Student: How does a binder grip a helical surface where greasy side chains sit among charged ones? The target is a PadR-like family transcriptional regulator from Eubacteriales, possibly just one domain of it, and the binder is a nanobody.

Target: MADFENQLKKGILSMLVLKLLKEKDMYGYEIIQKLEELSEGYHSLKEGTLYPMLYKFEDKGWVESYKVSFDEERKIPRKYYKITEHGKIEAFNQDMAWHILNEKTNKVLKYIDNKGGGNL

Starting nanobody: EVQLVESGGGLVQPGGSLRLSCAASGFTISFFTIAWFRQAPGKEREGVSGISSNIDITYYADSVKGRFTISSDNAKNTVYLQMNSLRPEDTAVYYCARPFYVSRDGYGLEDVTYWGKGTLVTVSS

Structure prediction before any mutation:
């Protein structure tokens, strides 16, 4: 069921990325690494998916970006992403929608699995 | 089951204070917005205040700003509405609600899925 599982993961990546940025500003690779670390490898986000997503977030006003050079030895500035106040509301709404989805979905599954409690 | 149970209503003189409580069960309040609405006799139900505690955002209707304060105790899964400087026009049944969507301007009646049964607040001499 790789296709089904991948569809589920894709549906929540926006919420996860915005939620990470709600906790602190991050550069792109940092977002990828943190998501993988916290999910124990379950959520793997590729640059080809992440950067178009961040562009859409900026276009919608949910995220802003800025450049920082904090390592003179590297000499390559890093582009950090920062959630906006509008983005914090959007992150909250996506998180709330996730919880509602789980509530309603579990009610259906519980009814189908058992006529008095399908706790598996 | 999702439940919202209001308490703390009663009769109070103008200028007095009351504290309403909304005890939630069946869900964790910090993942949702919890809101207070009120309905005065002969009037439409209207939004009063709301809190989205995970993002530290509160909302107040213009008519109650400066007099009412919303807060939450996430450990007790409870939201409070402290009502000070009460006026006769604050007389209403107060409802606790869980909206499913929040805009930059707050939330409306159409955004609410769960309601409490309400608690009556009467402000009169």
């Amino acid at each position: 069921m790789a296709d089904f599982e991948n569809q589920l993961k894709k549906g929540i990546l926006s919420m996860l990325v915005l939620k990470l940025l709600k906790e602190k500003d991050m550069y792109g690779y940092e977002i990828i690494q943190k998501l993988e670390e916290l999910s124990e490898g379950y959520h793997s986000l590729k640059e080809g998916t992440l950067y178009p997503m961040l562009y859409k977030f900026e276009d919608k006003g949910w995220v802003e970006s800025y450049k920082v050079s904090f390592d003179e030895e590297r000499k390559i500035p890093r582009k950090y992403y920062k959630i906006t106040e509008h983005g914090k509301i959007e992150a909250f709404n996506q998180d709330m929608a996730w919880h509602i989805l789980n509530e309603k979905t579990n009610k259906v599954l519980k009814y189908i699995d058992n006529k008095g409690g399908g706790n598996l | 089951e999702v439940q919202l149970v209001e308490s703390g209503g009663g009769l109070v003189q103008p200028g007095g204070s009351l504290r309403l409580s909304c005890a939630a069960s069946g869900f964790t309040i910090s993942f949702f917005t919890i809101a207070w609405f009120r309905q005065a006799p002969g009037k439409e139900r209207e939004g009063v205040s709301g809190i989205s505690s995970n993002i530290d955002i509160t909302y107040y209707a213009d008519s109650v700003k400066g007099r009412f304060t919303i807060s939450s105790d996430n450990a007790k899964n409870t939201v409070y509405l402290q009502m000070n400087s009460l006026r006769p026009e604050d007389t209403a049944v107060y409802y606790c609600a869980r909206p499913f969507y929040v805009s930059r301007d707050g939330y409306g009646l159409e955004d609410v899925t769960y309601w409490g049964k309400g608690t009556l607040v009467t402000v009169s001499s």

Tutor: It has to cover the nonpolar patches without burying charges that have no partner. Here, the nanobody's CDR1 loop rests on target Met96, His99 and Ile100, CDR2 covers target Ile89 and Phe92, and CDR3 reaches target Asn93, Glu103 and Lys104. Numbering runs sequentially along each chain, with no antibody scheme. All the structures and binding effects are computed predictions, not laboratory measurements.

Student: Starting in the nanobody's CDR3, what does Val102Asn do to binding?

Tutor: It is predicted to weaken it. Val102 hydrogen-bonds to target Asn93 through its backbone, and the variant has no reliable pose. Asparagine keeps that backbone, so the trouble may be a polar side chain in nonpolar surroundings.

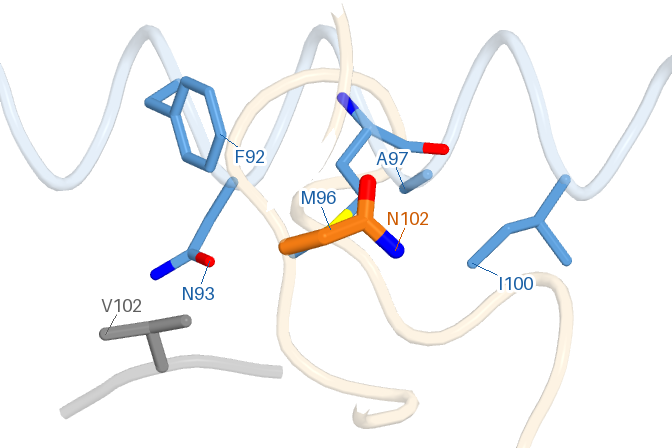
Val102Asn laid onto the earlier pose near target Phe92, Asn93 and Met96, with the old side chain gray, the new one orange and target residues blue. Throughout, dashed lines are the polar contacts of just the one model drawn; the description keeps to bonds found in a majority of the models.

Student: What's Ser52Pro likely to do?

Tutor: It is expected to diminish binding. Ser52, in CDR2, lies against target Phe92, whereas the proline variant cannot be placed with confidence. Proline restricts the backbone and may distort the loop.

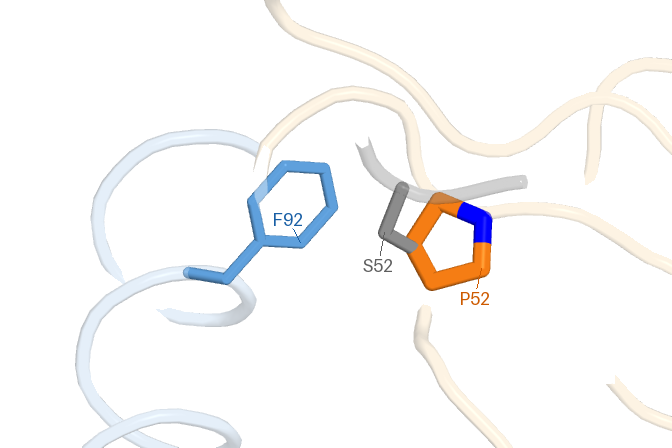
Ser52Pro beside target Phe92.

Student: How does Phe31Gln+Phe32Pro fare against the best design so far?

Tutor: Far worse, by prediction, with no trustworthy pose. Both CDR1 rings touch target His99, and Phe32 also covers Met96 and Ile100. Losing that aromatic surface could explain it, as could proline's rigidity, but this step cannot separate them.

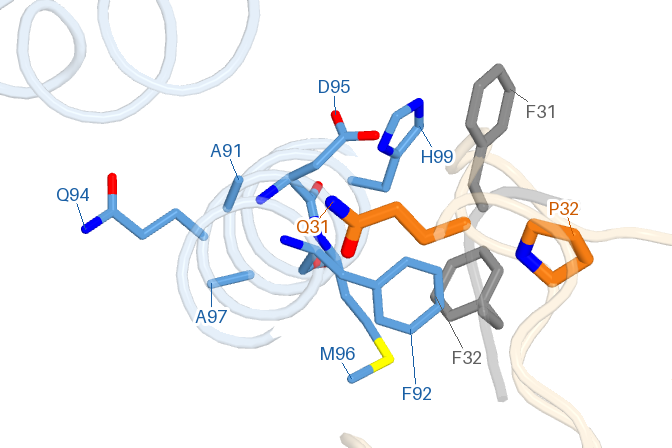
Phe31Gln+Phe32Pro laid onto the earlier pose near target Met96 and His99.

Student: Your verdict on Ile55Tyr+Arg98Tyr: tighter, looser or the same?

Tutor: Much looser in the model, and the pose is uncertain. Ile55 in CDR2 nestles against target Ile89 and Phe92, while Arg98 in CDR3 forms a salt bridge with target Glu103. Tyrosine may crowd the first site and cannot supply the charge at the second. Either could be responsible.

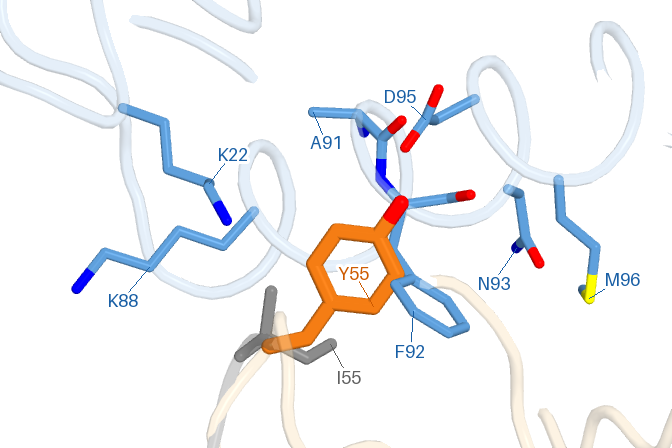
Ile55Tyr, from the paired change, laid onto the earlier pose near target Lys22, Lys88 and Phe92.

Student: What does Phe32Asn+Thr33Val do?

Tutor: It sharply weakens predicted binding, leaving no dependable pose. Thr33 only grazes target Phe92 and Met96, so I suspect the loss of Phe32's broad contact, though neither change is tested alone. The starting design remains the best so far.

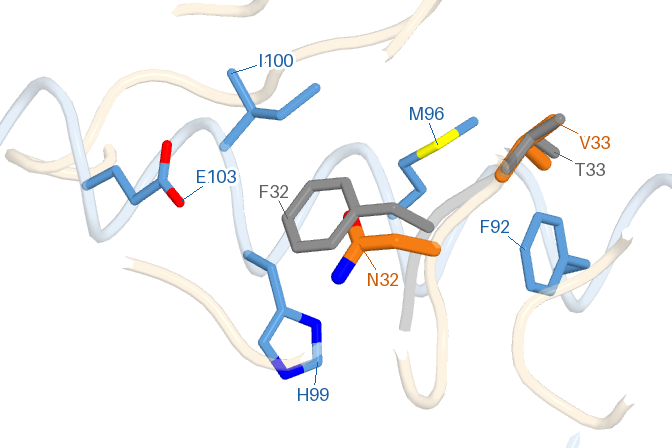
Phe32Asn+Thr33Val laid onto the earlier pose near target Met96, His99 and Ile100.

Student: What's the likely effect of Thr113Asp?

Tutor: It is predicted to enhance binding. Thr113, in CDR3, has no lasting target contact, but aspartate forms a salt bridge with target Lys104. There are costs: Asp113 sits near the similarly charged target Glu103, binder Arg98 now lies near Lys104, and binder Asn54 loses a backbone hydrogen bond to target Lys22. The new bridge apparently outweighs them, and Asp113 is carried forward.

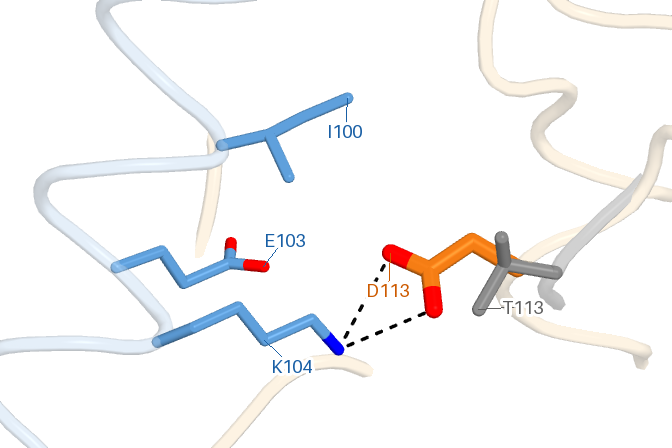
Thr113Asp near target Glu103 and Lys104.

Student: How does Phe31Leu+Tyr101Phe compare with that design?

Tutor: It is predicted to fare about equally. Leu31 still lies against target His99, and CDR3 position 101 only brushes target Asn93 and Met96 with either ring. This suggests that neither the ring at 31 nor the hydroxyl at 101 is essential. The changes are not kept.

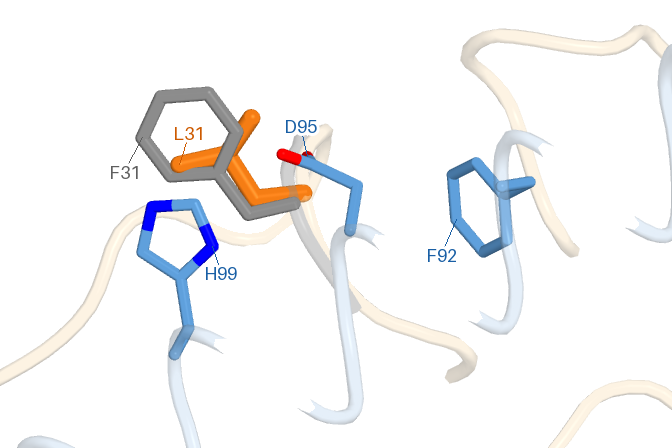
Phe31Leu, from the paired change, near target Asp95 and His99.

Student: Tighter, looser or the same with Tyr101Asn+Asp113Glu?

Tutor: Much looser, the model says, with no convincing pose. Glutamate keeps the charge, but its extra length might misplace it between target Lys104 and Glu103. Alternatively, the ring at 101 might support the loop despite its light target contact. The cause stays open.

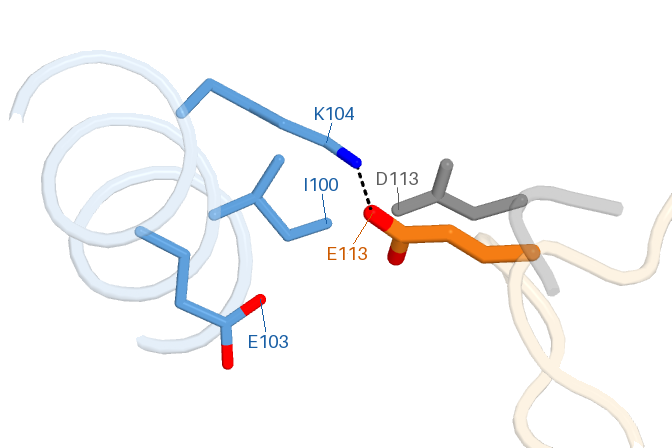
Asp113Glu, from the paired change, near target Glu103 and Lys104.

Student: What does Ile55Leu do to binding?

Tutor: Nothing notable; predicted binding holds steady. Leucine keeps the contacts with target Ile89 and Phe92 and also reaches Lys88. A similarly sized hydrocarbon seems to serve equally well, and Ile55 stays.

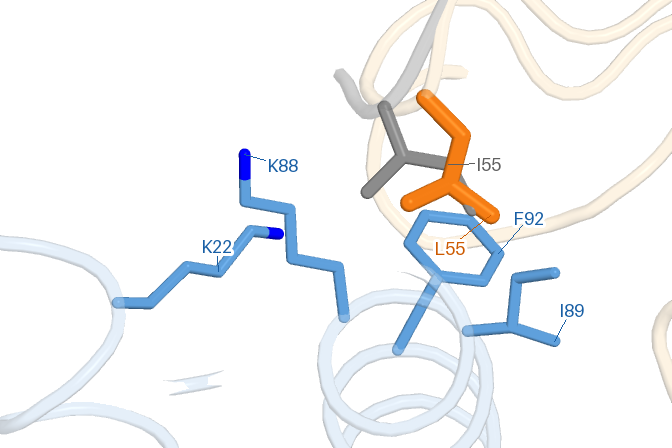
Ile55Leu near target Lys88, Ile89 and Phe92.

Student: What's Phe27Leu likely to do?

Tutor: It is expected to reduce binding. Phe27, in CDR1, just skims target Glu103, and leucine makes no consistent contact. Binder Tyr114 also loses its hydrogen bond to target Lys104. So faint a direct contact explains little, and the ring may instead help hold the neighbouring loops in position.

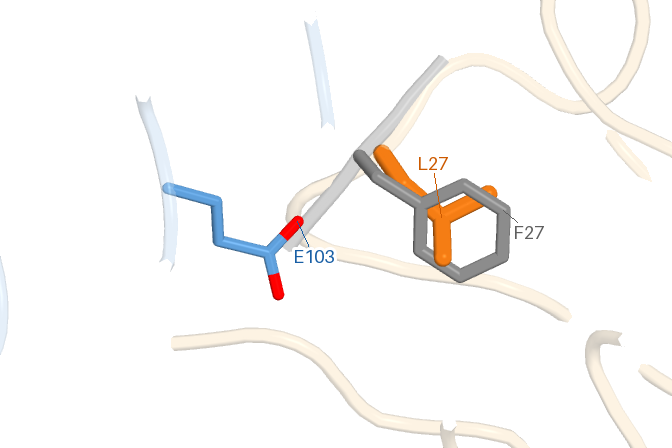
Phe27Leu near target Glu103.

Student: How does the binder's Arg104Ser fare?

Tutor: About equally in the prediction. This CDR3 arginine has only a glancing contact with target Ile89, and serine has no persistent one. Little seems to depend on it here, and the arginine stays.

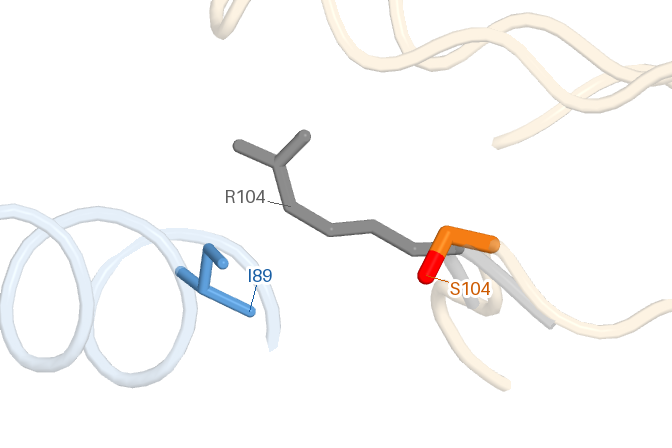
Binder Arg104Ser near target Ile89.

Student: And your verdict on Phe31Asp?

Tutor: Predicted to be much looser. Phe31 rests on target His99, while the aspartate variant has no credible pose. It probably trades nonpolar contact for a negative charge near target Asp95. Given the tolerance for leucine earlier, this position appears to want a hydrophobic side chain.

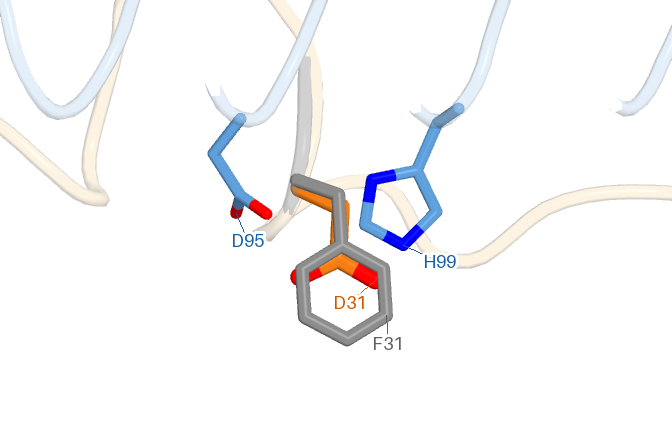
Phe31Asp laid onto the earlier pose near target Asp95 and His99.

Student: What does Val102Phe do?

Tutor: It strengthens predicted binding. Valine touches target Phe92 and Asn93; phenylalanine lies against Ile89 and Phe92 and preserves the backbone hydrogen bond to Asn93. The larger ring plausibly covers the greasy patch better, which also fits the loss with polar asparagine. Phe102 joins Asp113 in the best design so far.

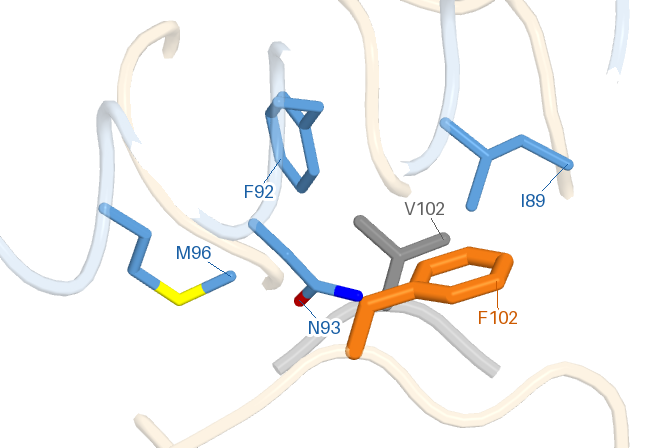
Val102Phe near target Ile89, Phe92 and Asn93.

Student: What's likely to happen with Phe27Glu?

Tutor: A large drop in predicted binding. The ring's faint contact gives way to a negative charge close to target Glu103. Binder Tyr114 gains a hydrogen bond to Glu103, evidently not enough to compensate. Repulsion may add to the cost of removing the ring, already seen with leucine.

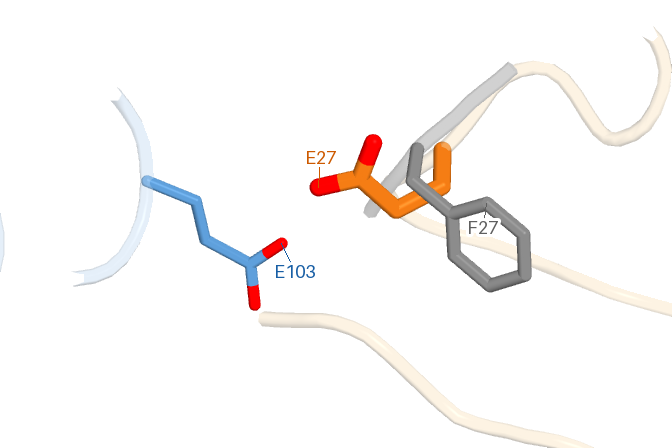
Phe27Glu near target Glu103.

Student: How does Thr33Ala+Ser52Ala fare against the best design so far?

Tutor: Better, by prediction, so both are kept. Where Thr33 grazes target Phe92 and Met96, Ala33 settles against Met96. Ala52 retains serine's contact with Phe92, and binder Arg104 now rests on target Ile89. Small side chains without hydroxyls may let the nonpolar surfaces fit more snugly, though neither change can take the credit alone.

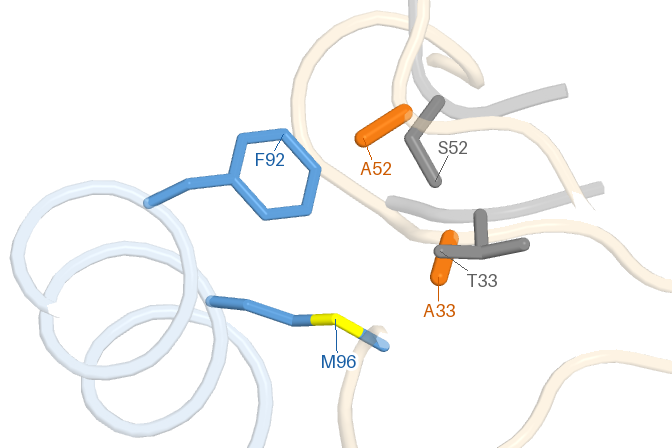
Thr33Ala+Ser52Ala near target Phe92 and Met96.

Student: Which design is best overall?

Tutor: The one carrying Thr33Ala+Ser52Ala+Val102Phe+Thr113Asp. It is predicted to bind far better than the start, and its interface is modelled with confidence.

Final nanobody: EVQLVESGGGLVQPGGSLRLSCAASGFTISFFAIAWFRQAPGKEREGVSGIASNIDITYYADSVKGRFTISSDNAKNTVYLQMNSLRPEDTAVYYCARPFYFSRDGYGLEDVDYWGKGTLVTVSS

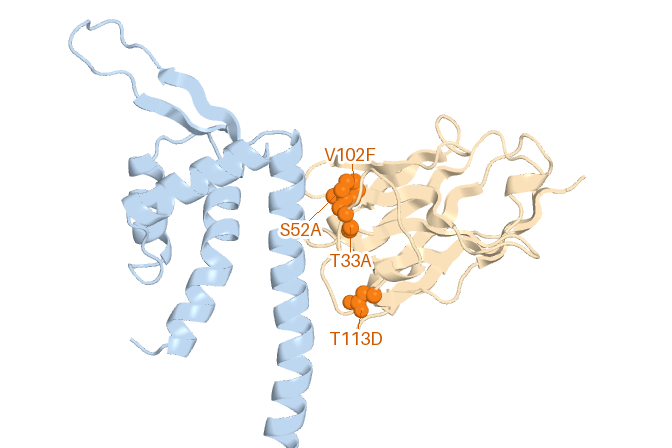
The whole final complex, with the target pale blue, the binder pale orange and side chains that differ from the start as orange spheres.

Student: So what does this target want from a binder?

Tutor: The predictions favor nonpolar cover for its helical patch. Around target Ile89 and Phe92, that means isoleucine or leucine at binder 55, isoleucine at 57, and phenylalanine at 102, whose backbone bonds to target Asn93. Over target Met96, His99 and Ile100, they favor a hydrophobic residue at binder 31 and keeping Phe32, although that ring is only ever changed alongside another residue. Alanines at binder 33 and 52 work well as a pair.

At the charged end, they favor binder Arg98 facing target Glu103, with binder Asp113 and Tyr114 engaging target Lys104. Binder Phe27 is worth keeping despite its slight contact.

They argue against acidic residues at binder 27 and 31, proline at 52, and a polar side chain such as asparagine at 102. A negative charge seems to pay only where it has a positive partner within reach.